# Swapping side chains on a nanobody against a Streptomyces lactose phosphotransferase system repressor

The target is the lactose phosphotransferase system repressor from an unclassified Streptomyces.

Target sequence: MPRAQRTPGRGLPCEERRELIAGTVRTKGRVRVADLVRELGVSRMTIHRDLQHLDARGLVRRIRSGADSVDPVGPPDPVGPVDPTASTAPAA

Starting nanobody, numbered sequentially along the chain: QVQLQESGGGLVQAGGSLRLSCAASGRTSDILAMGWFRQAPGTEREFVAAIMRDSGNTYYADSVKGRFTISIDKAKNTVYLQMNSLKPEDTAVYYCAAYALNSVTGLRTYWGQGTQVTVSS

The predicted pose of the binder on its target:
């Protein structure tokens, strides 16, 4: 088990990393994959899995290059250009 | 910017205890989480423990669970690592990390200079 014997704890554990990402998005409104990779020291694949997980739980809204906040409902966002890939489901 | 200052390292016999401190200064209101990593000579740096500032949620590496306890004093922006039942394999330089909101990148990681912990058998 060569990879399992390396203690690859260079970055935060998955659950903390996800809580940190969600908190960042909630406060800043957006995060980009490239910035998270650099600052958290994990692969792009790892960040994409994190964002997929958070999106599935309604904690962020995935976008092409990262994630946006999921507002629980402020004033409705202005209707902008239609984006068929955007997650527009309201979050709690 | 955030600056981190570790203290509390030293030499201790196996089975003993130490308490590390890491004081944050600068734009400390931006800090979302603080934690500890360690690196022994010839090894990669490894995660030890972390705490989310607002929720108080704590996280530990399996190798230290039950022996180490992380805590935070929010008023002093200081994180502590209580290390009990120390073993020779805990010998390392311990680094404090802070994860803070940043206007350009969204999130930024800051590192302290490290403090040596040596556990003699």
């Amino acid at each position: 088990m060569p990879r399992a014997q390396r203690t690859p704890g260079r970055g935060l554990p998955c659950e903390e990393r996800r809580e940190l990402i969600a908190g960042t998005v909630r406060t800043k409104g957006r995060v980009r994959v490239a910035d998270l990779v650099r600052e958290l020291g994990v692969s792009r694949m790892t960040i994409h899995r994190d964002l997929q997980h958070l999106d599935a739980r309604g904690l962020v809204r995935r976008i092409r290059s990262g994630a946006d906040s999921v507002d629980p409902v402020g004033p409705p966002d202005p209707v902008g250009p239609v984006d068929p890939t955007a997650s527009t489901a309201p979050a709690a | 910017q955030v600056q981190l200052q570790e203290s509390g390292g030293g030499l201790v016999q196996a089975g003993g205890s130490l308490r590390l401190s890491c004081a944050a200064s600068g734009r400390t209101s931006d800090i979302l989480a603080m934690g500890w990593f360690r690196q022994a000579p010839g090894t990669e740096r490894e995660f030890v423990a972390a705490i989310m500032r607002d929720s108080g949620n704590t996280y530990y590496a399996d190798s230290v669970k039950g022996r180490f306890t992380i805590s935070i004093d929010k008023a002093k922006n200081t994180v502590y690592l209580q290390m009990n039942s120390l073993k020779p394999e805990d010998t390392a330089v311990y680094y404090c990390a802070a994860y803070a909101l940043n206007s350009v990148t969204g999130l930024r990681t800051y590192w302290g200079q490290g403090t040596q912990v040596t556990v003699s058998s």

Every structure here is a model of the two proteins together, and every binding outcome is computed from such models rather than measured.

## Candidate 1

Against the starting design, L32->E, N102->Y and R108->K give worse predicted binding. In CDR1, L32 rests against target L20 and T24, whereas glutamate keeps only L20 and puts a charge beside that hydrophobic side chain, plausibly at a cost. In CDR3, K108 makes less contact with target E39 than the arginine does, and position 102 only grazes target K28 either way. The starting design remains the running best.

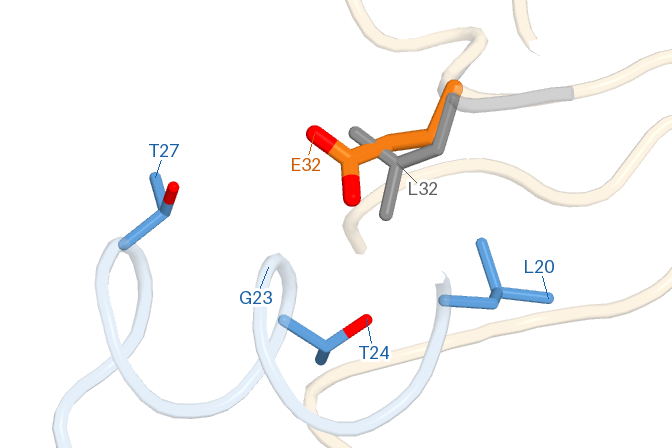
L32->E beside target L20, G23, T24 and T27, with the old side chain gray, the new one orange and target residues blue. The close-ups each come from a single predicted structure, whose polar contacts are dashed; the text counts only contacts that most of the models share.

## Candidate 2

Applied to this binder, Y99->F and N102->K are predicted to be highly detrimental to binding. The ring at 99 in CDR3 still lies against target L12, L20 and L40 without its hydroxyl. K102 gains a backbone hydrogen bond to target K28 but brings its positive charge near target R38. Repulsion is a reasonable suspect, though framework contacts with the target's G9 to G11 loop also rearrange.

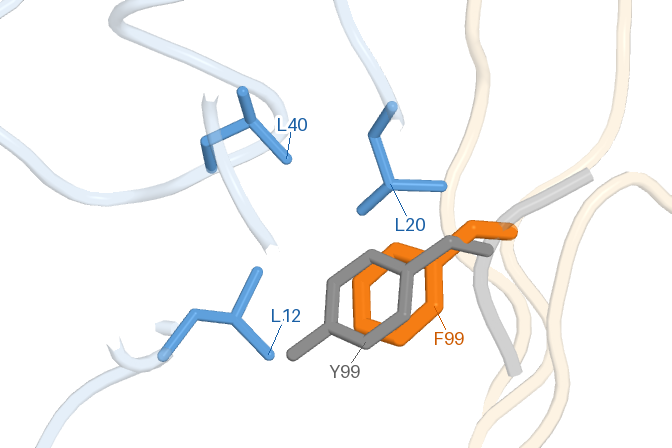
Y99->F among target L12, L20 and L40.

## Candidate 3

With Y99->V, L101->K and L107->M present, the binder's hold is expected to loosen sharply. In the running best, all three CDR3 residues lean on the target: Y99 on L12, L20 and L40, L107 on L20 and L40, and L101 on T24, T27 and K28. The variant has no reliable pose, so I can only infer that shrinking the ring and replacing both leucines spoils this packing.

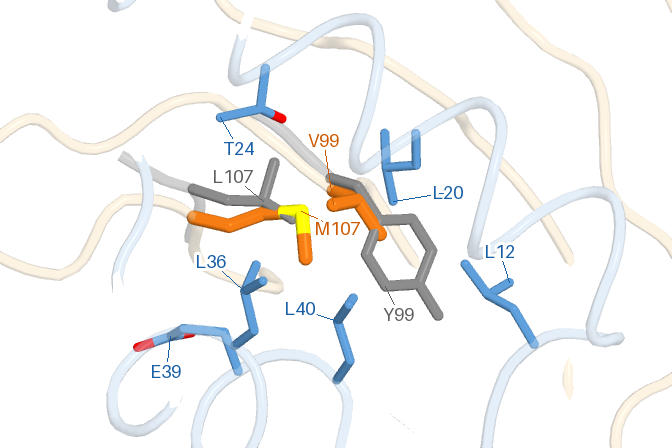
L107->M and Y99->V laid onto the earlier pose, near target L12, L20 and L40.

## Candidate 4

For S55->V, Y59->F and L101->Y, predicted binding goes far down. In CDR2, S55 and Y59 both hydrogen-bond to target E19, and neither replacement has a hydroxyl to offer. Tyrosine at 101 also needs more room along the target helix. The model cannot place this variant with confidence, leaving the cause open.

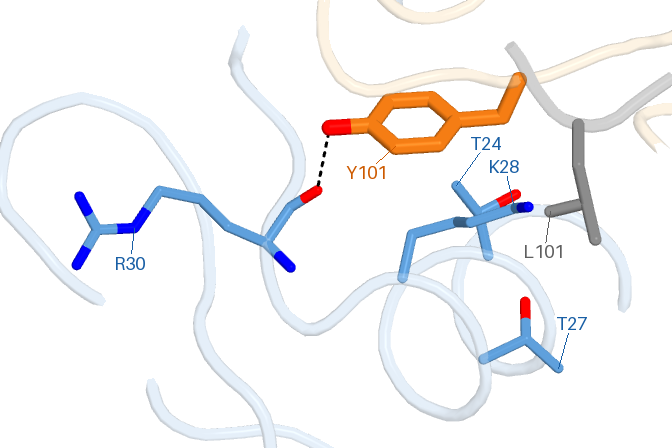
L101->Y beside target T24, T27, K28 and R30.

## Candidate 5

Compared with the running best, L32->S and L107->R come out far worse in predicted binding. Both original leucines touch target L20, and L107 also reaches target L40. No dependable pose emerges, but a small polar residue and a long charged one seem poor partners for that greasy surface.

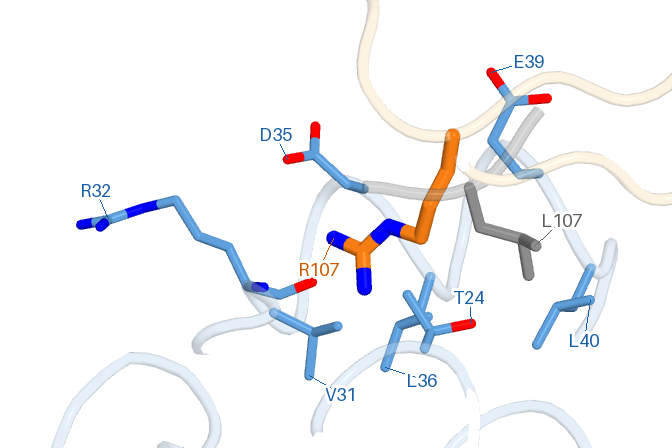
L107->R superimposed on the earlier pose, near target T24, L36, E39 and L40.

## Candidate 6

In this binder, L32->P and R108->K are predicted to benefit binding. Proline keeps the contact with target L20, gives up T24, and may stiffen CDR1. K108 forms a salt bridge with target E39, where arginine simply lies alongside, and binder Y59 picks up target P13. The same lysine makes no such bridge in candidate 1, so its value may depend on context. Both swaps carry forward into the new running best.

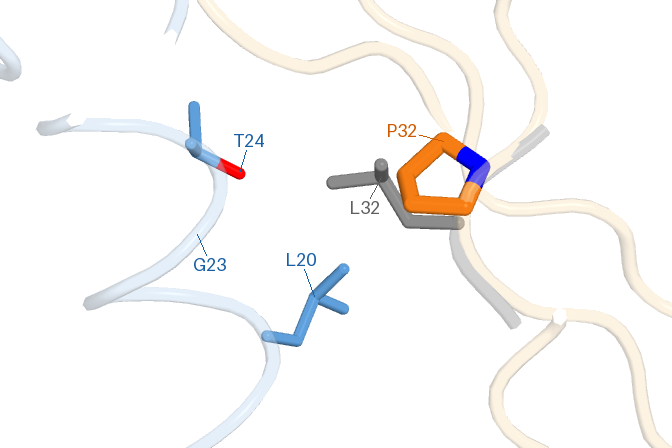
L32->P next to target L20, G23 and T24.

## Candidate 7

Once N102->K and T109->N are in place, the modelled grip loosens greatly. T109 in CDR3 holds target E39 through both its backbone and its side chain, and asparagine retains only the backbone hydrogen bond. K102 merely brushes target K28, as N102 does, while binder T105 leaves target D35. The missing threonine bond may matter, but this is also another setback involving lysine at 102.

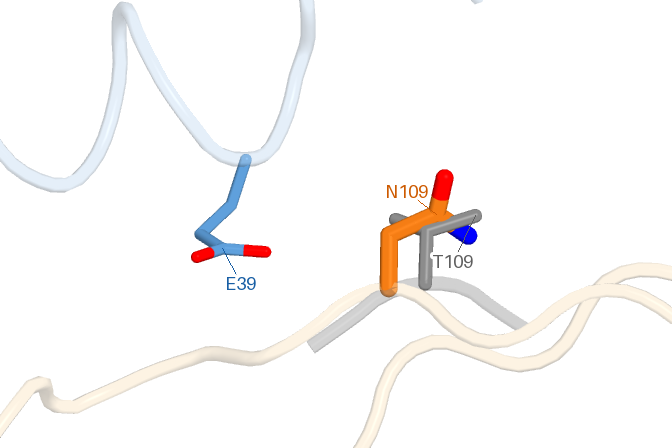
T109->N beside target E39.

## Candidate 8

With L101->I, V104->L and L107->K, computed binding drops steeply, and there is no trustworthy pose to inspect. V104 has no lasting target contact to lose, whereas both leucines belong to the interface. I suspect the charge at 107, facing target L20 and L40, although isoleucine also changes the shape presented at 101.

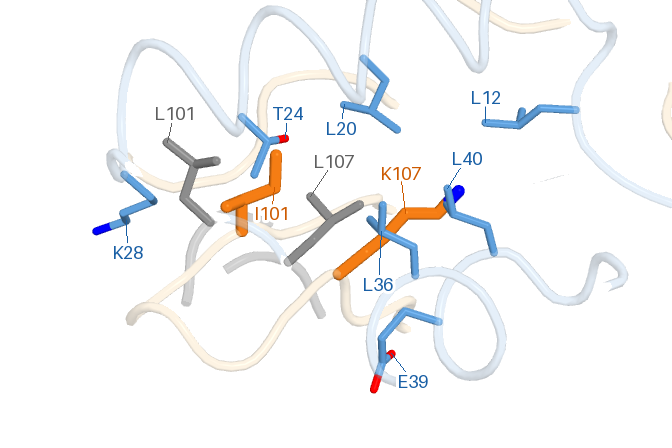
L107->K and L101->I laid onto the earlier pose, near target L20, T24, K28 and L40.

## Candidate 9

Set against the running best, I51->K, S103->A and L107->Y are predicted to bind far worse. Beforehand, I51 in CDR2 only skims target E16, and S103 in CDR3 only skims target K28. The variant's placement is uncertain. Tyrosine may be too bulky for the leucine's site, and lysine at 51, a position that usually faces into a nanobody's core, could disturb CDR2.

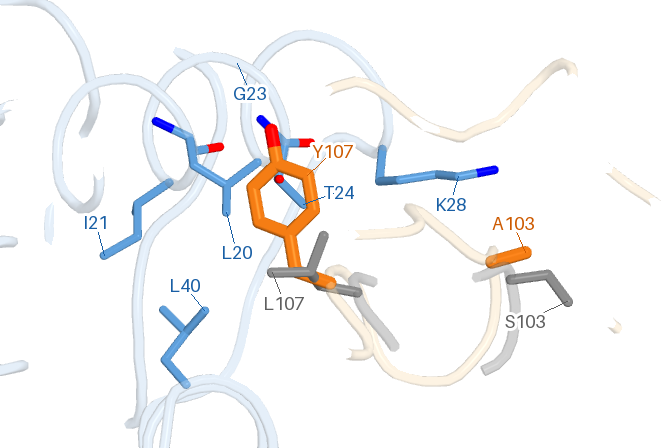
L107->Y and S103->A overlaid on the earlier pose, with target L20, T24, K28 and L40.

## Candidate 10

Applied together, L101->I and T109->G are predicted to harm binding severely. Isoleucine meets the same target residues as leucine: T24, T27 and K28. Glycine keeps the backbone bond to target E39 but loses the side-chain bond, echoing candidate 7, and may make CDR3 floppier. Farther away, binder M52 and Y59 lose target E16 and P13, respectively, and new contacts with target P8 evidently do not compensate.

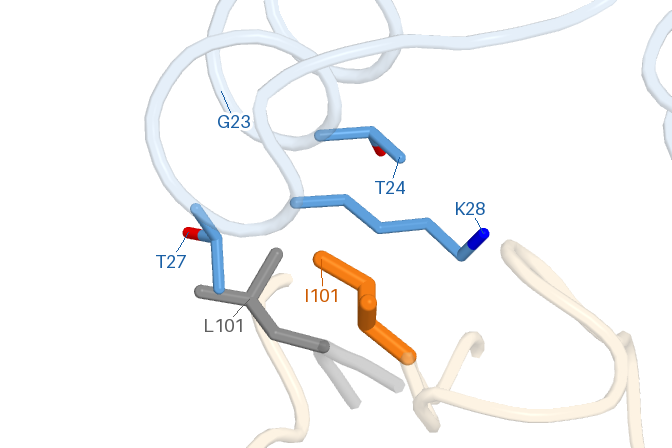
L101->I against target G23, T24, T27 and K28.

## Candidate 11

Given M52->N and G106->Q, the hold on the target is expected to slacken considerably. M52 in CDR2 stretches across target E16, E19 and L20, a surface that the shorter, polar asparagine probably cannot cover. G106 in CDR3 sits just within reach of target T24 and K28, perhaps with little room for a side chain. Without a credible pose, both readings remain inferences.

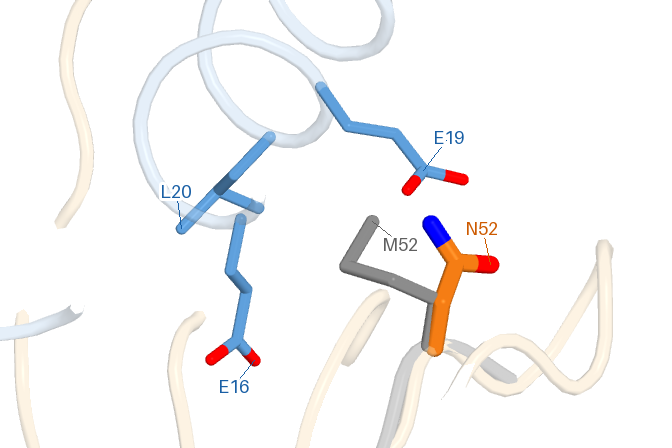
M52->N placed on the earlier pose, beside target E16, E19 and L20.

## Candidate 12

For L101->I and S103->G, predicted binding falls a long way. I101 retains the leucine's partners, G103 adds a backbone hydrogen bond to target K28, and binder T105 loses target D35. These contacts do not explain so large a fall. Isoleucine at 101 recurs from candidates 8 and 10, which makes it suspect, but it is never tested alone.

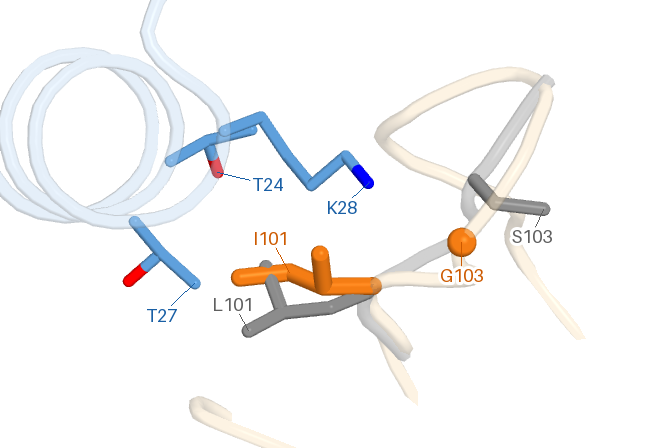
L101->I and S103->G near target T24, T27 and K28.

## Candidate 13

Relative to the running best, I51->N, Y59->R and V104->G are about equivalent in predicted binding. Arginine trades the tyrosine's hydrogen bond to target E19 and contact with P13 for salt bridges to E15 and E16, a natural match for this acidic helix. Neither N51 nor G104 steadily engages the target. Elsewhere, binder N102 gains a backbone bond to target K28, while binder M52 loses target L20 and binder N57 loses its bond to E19. Gains and losses may cancel, and the swaps are not kept.

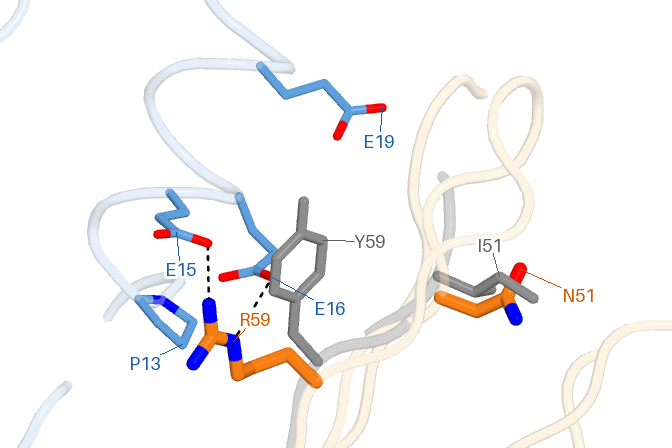
Y59->R and I51->N with target P13, E15, E16 and E19.

## Candidate 14

On this binder, S55->H and L101->E are predicted to be very damaging to binding. Histidine puts a ring where a small serine hydrogen-bonds to target E19. Glutamate at 101 might seem a partner for target K28, but the leucine also covers target T24 and T27, and that nonpolar contact may matter more. The model offers no firm pose to check this against.

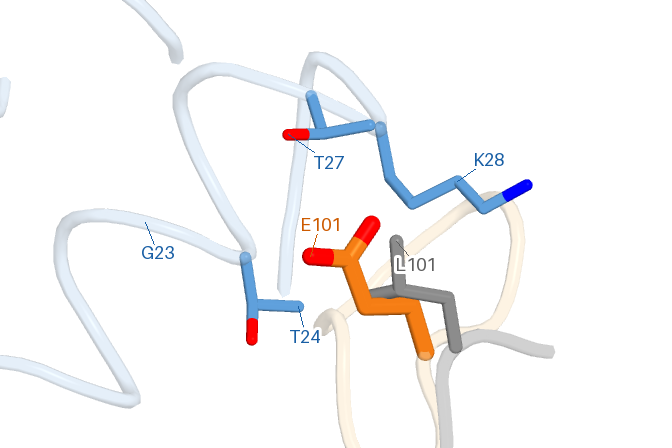
L101->E laid onto the earlier pose, facing target G23, T24, T27 and K28.

## Candidate 15

Provided Y59->R, Y99->F and S103->R are present, the binder's hold is predicted to tighten. R59 forms a salt bridge with target E16 while keeping P13, F99 stays on target L12, L20 and L40, and R103 settles against target T27. Binder A33, L101 and L107 gain contacts with target L20, G23 and T24, respectively, although the hydrogen bonds from binder positions 55, 57 and 59 to target E19 disappear.

Y59->R also appears in a neutral candidate and Y99->F in a much poorer one, so the credit belongs to the combination. All three swaps join the running best.

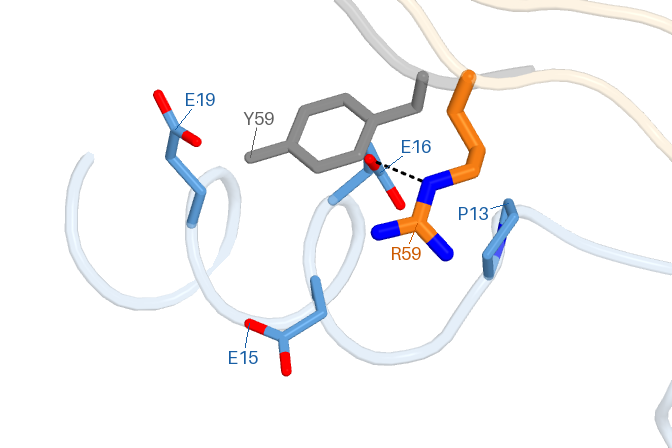
Y59->R beside target P13, E15, E16 and E19.

## Candidate 16

With F99->L and L107->N, modelled binding goes down heavily. F99 spans target L12, L20 and L40, and L107 now lies against target T24, E39 and L40. The variant finds no convincing pose. As in candidate 3, losing the ring together with the leucine probably leaves the hydrophobic patch poorly covered.

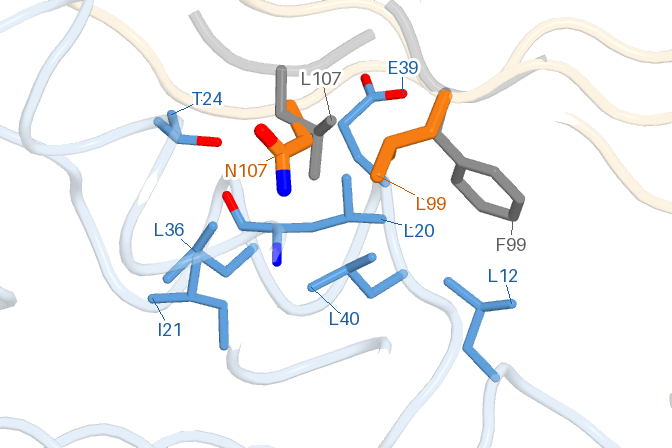
F99->L and L107->N overlaid on the earlier pose, near target L12, L20, T24 and L40.

## Candidate 17

Next to the running best, R59->Q, G106->L and L107->P give far worse predicted binding. Glutamine lacks the charge for the salt bridge to target E16, leucine adds bulk near target T24 and K28, and proline constrains the backbone while removing the leucine that meets target L40. Any of these could contribute, and the pose is too uncertain to separate them.

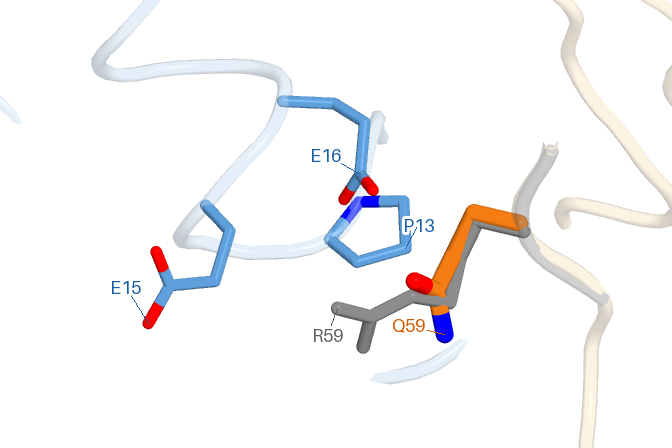
R59->Q superimposed on the earlier pose, with target P13, E15 and E16.

## Candidate 18

Introduced together, M52->F, R103->D and K108->S are predicted to be strongly detrimental. F52 keeps the methionine's partners, target E16, E19 and L20. D103 exchanges contact with target T27 for a salt bridge to K28, while S108 forfeits the bridge to target E39. The packing that binder A33, L101 and L107 gain in candidate 15 is undone, suggesting that the new ion pair cannot repay the wider losses.

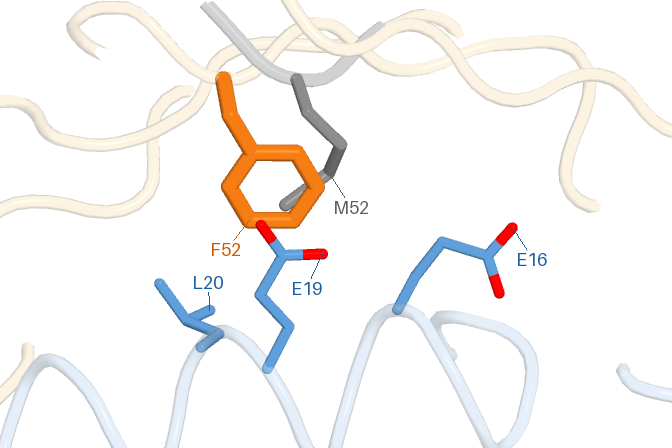
M52->F against target E16, E19 and L20.

## Candidate 19

When L101->K, L107->F and T109->G are present, the binder's grip is expected to weaken drastically. These swaps put a charge where leucine meets target G23 and T24, enlarge the side chain next to target L40, and remove the hydroxyl that bonds to the backbone of target E39. No secure pose results, so disrupted CDR3 packing is only a likely explanation.

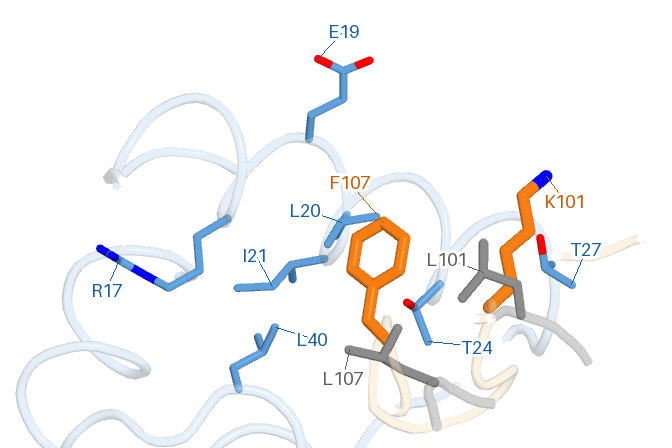
L107->F and L101->K laid onto the earlier pose, near target L20, T24, T27 and L40.

## The overall best and what the target wants

Candidate 15 is the overall best, with far better predicted binding than the start and a confidently modelled interface. It carries L32->P, Y59->R, Y99->F, S103->R and R108->K.

Final sequence: QVQLQESGGGLVQAGGSLRLSCAASGRTSDIPAMGWFRQAPGTEREFVAAIMRDSGNTRYADSVKGRFTISIDKAKNTVYLQMNSLKPEDTAVYYCAAFALNRVTGLKTYWGQGTQVTVSS

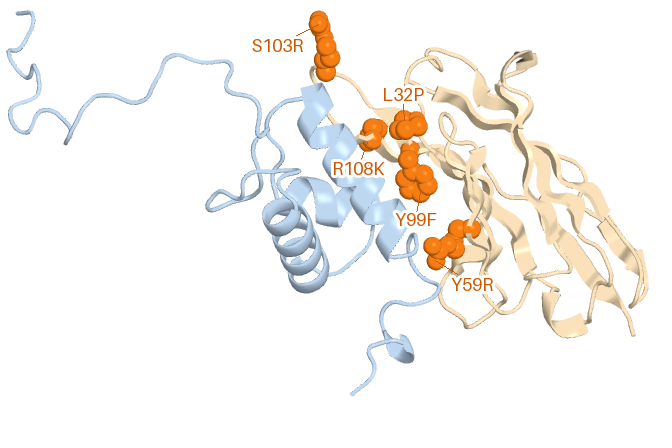
The whole final complex, with the target pale blue, the binder pale orange and side chains that differ from the start as orange spheres.

The predictions favor a hydrophobic center. Binder position 99 supplies an aromatic ring over target L12, L20 and L40, while binder P32, A33 and M52 gather around L20. Leucine is preferred at binder 101, against target G23 and T24, and at 107, against target T24, E39 and L40. Every candidate replacing either leucine fares far worse, even with similar side chains, although each includes other swaps.

Around that center, the models favor complementary charges: binder R59 with target E16, binder K108 with target E39, and framework E44 with target R10. Binder R103 lies against target T27, threonine at 109 secures target E39 with hydrogen bonds, and framework F37 and F47 hold the target's G9 to P13 loop. The CDR2 hydrogen bonds to target E19 appear dispensable in this setting.

The predictions argue against charging or reshaping binder positions 101 and 107, dropping the ring at 99, placing lysine at 102, or losing the hydroxyl at 109. They favor new polar contacts only where the central packing is preserved.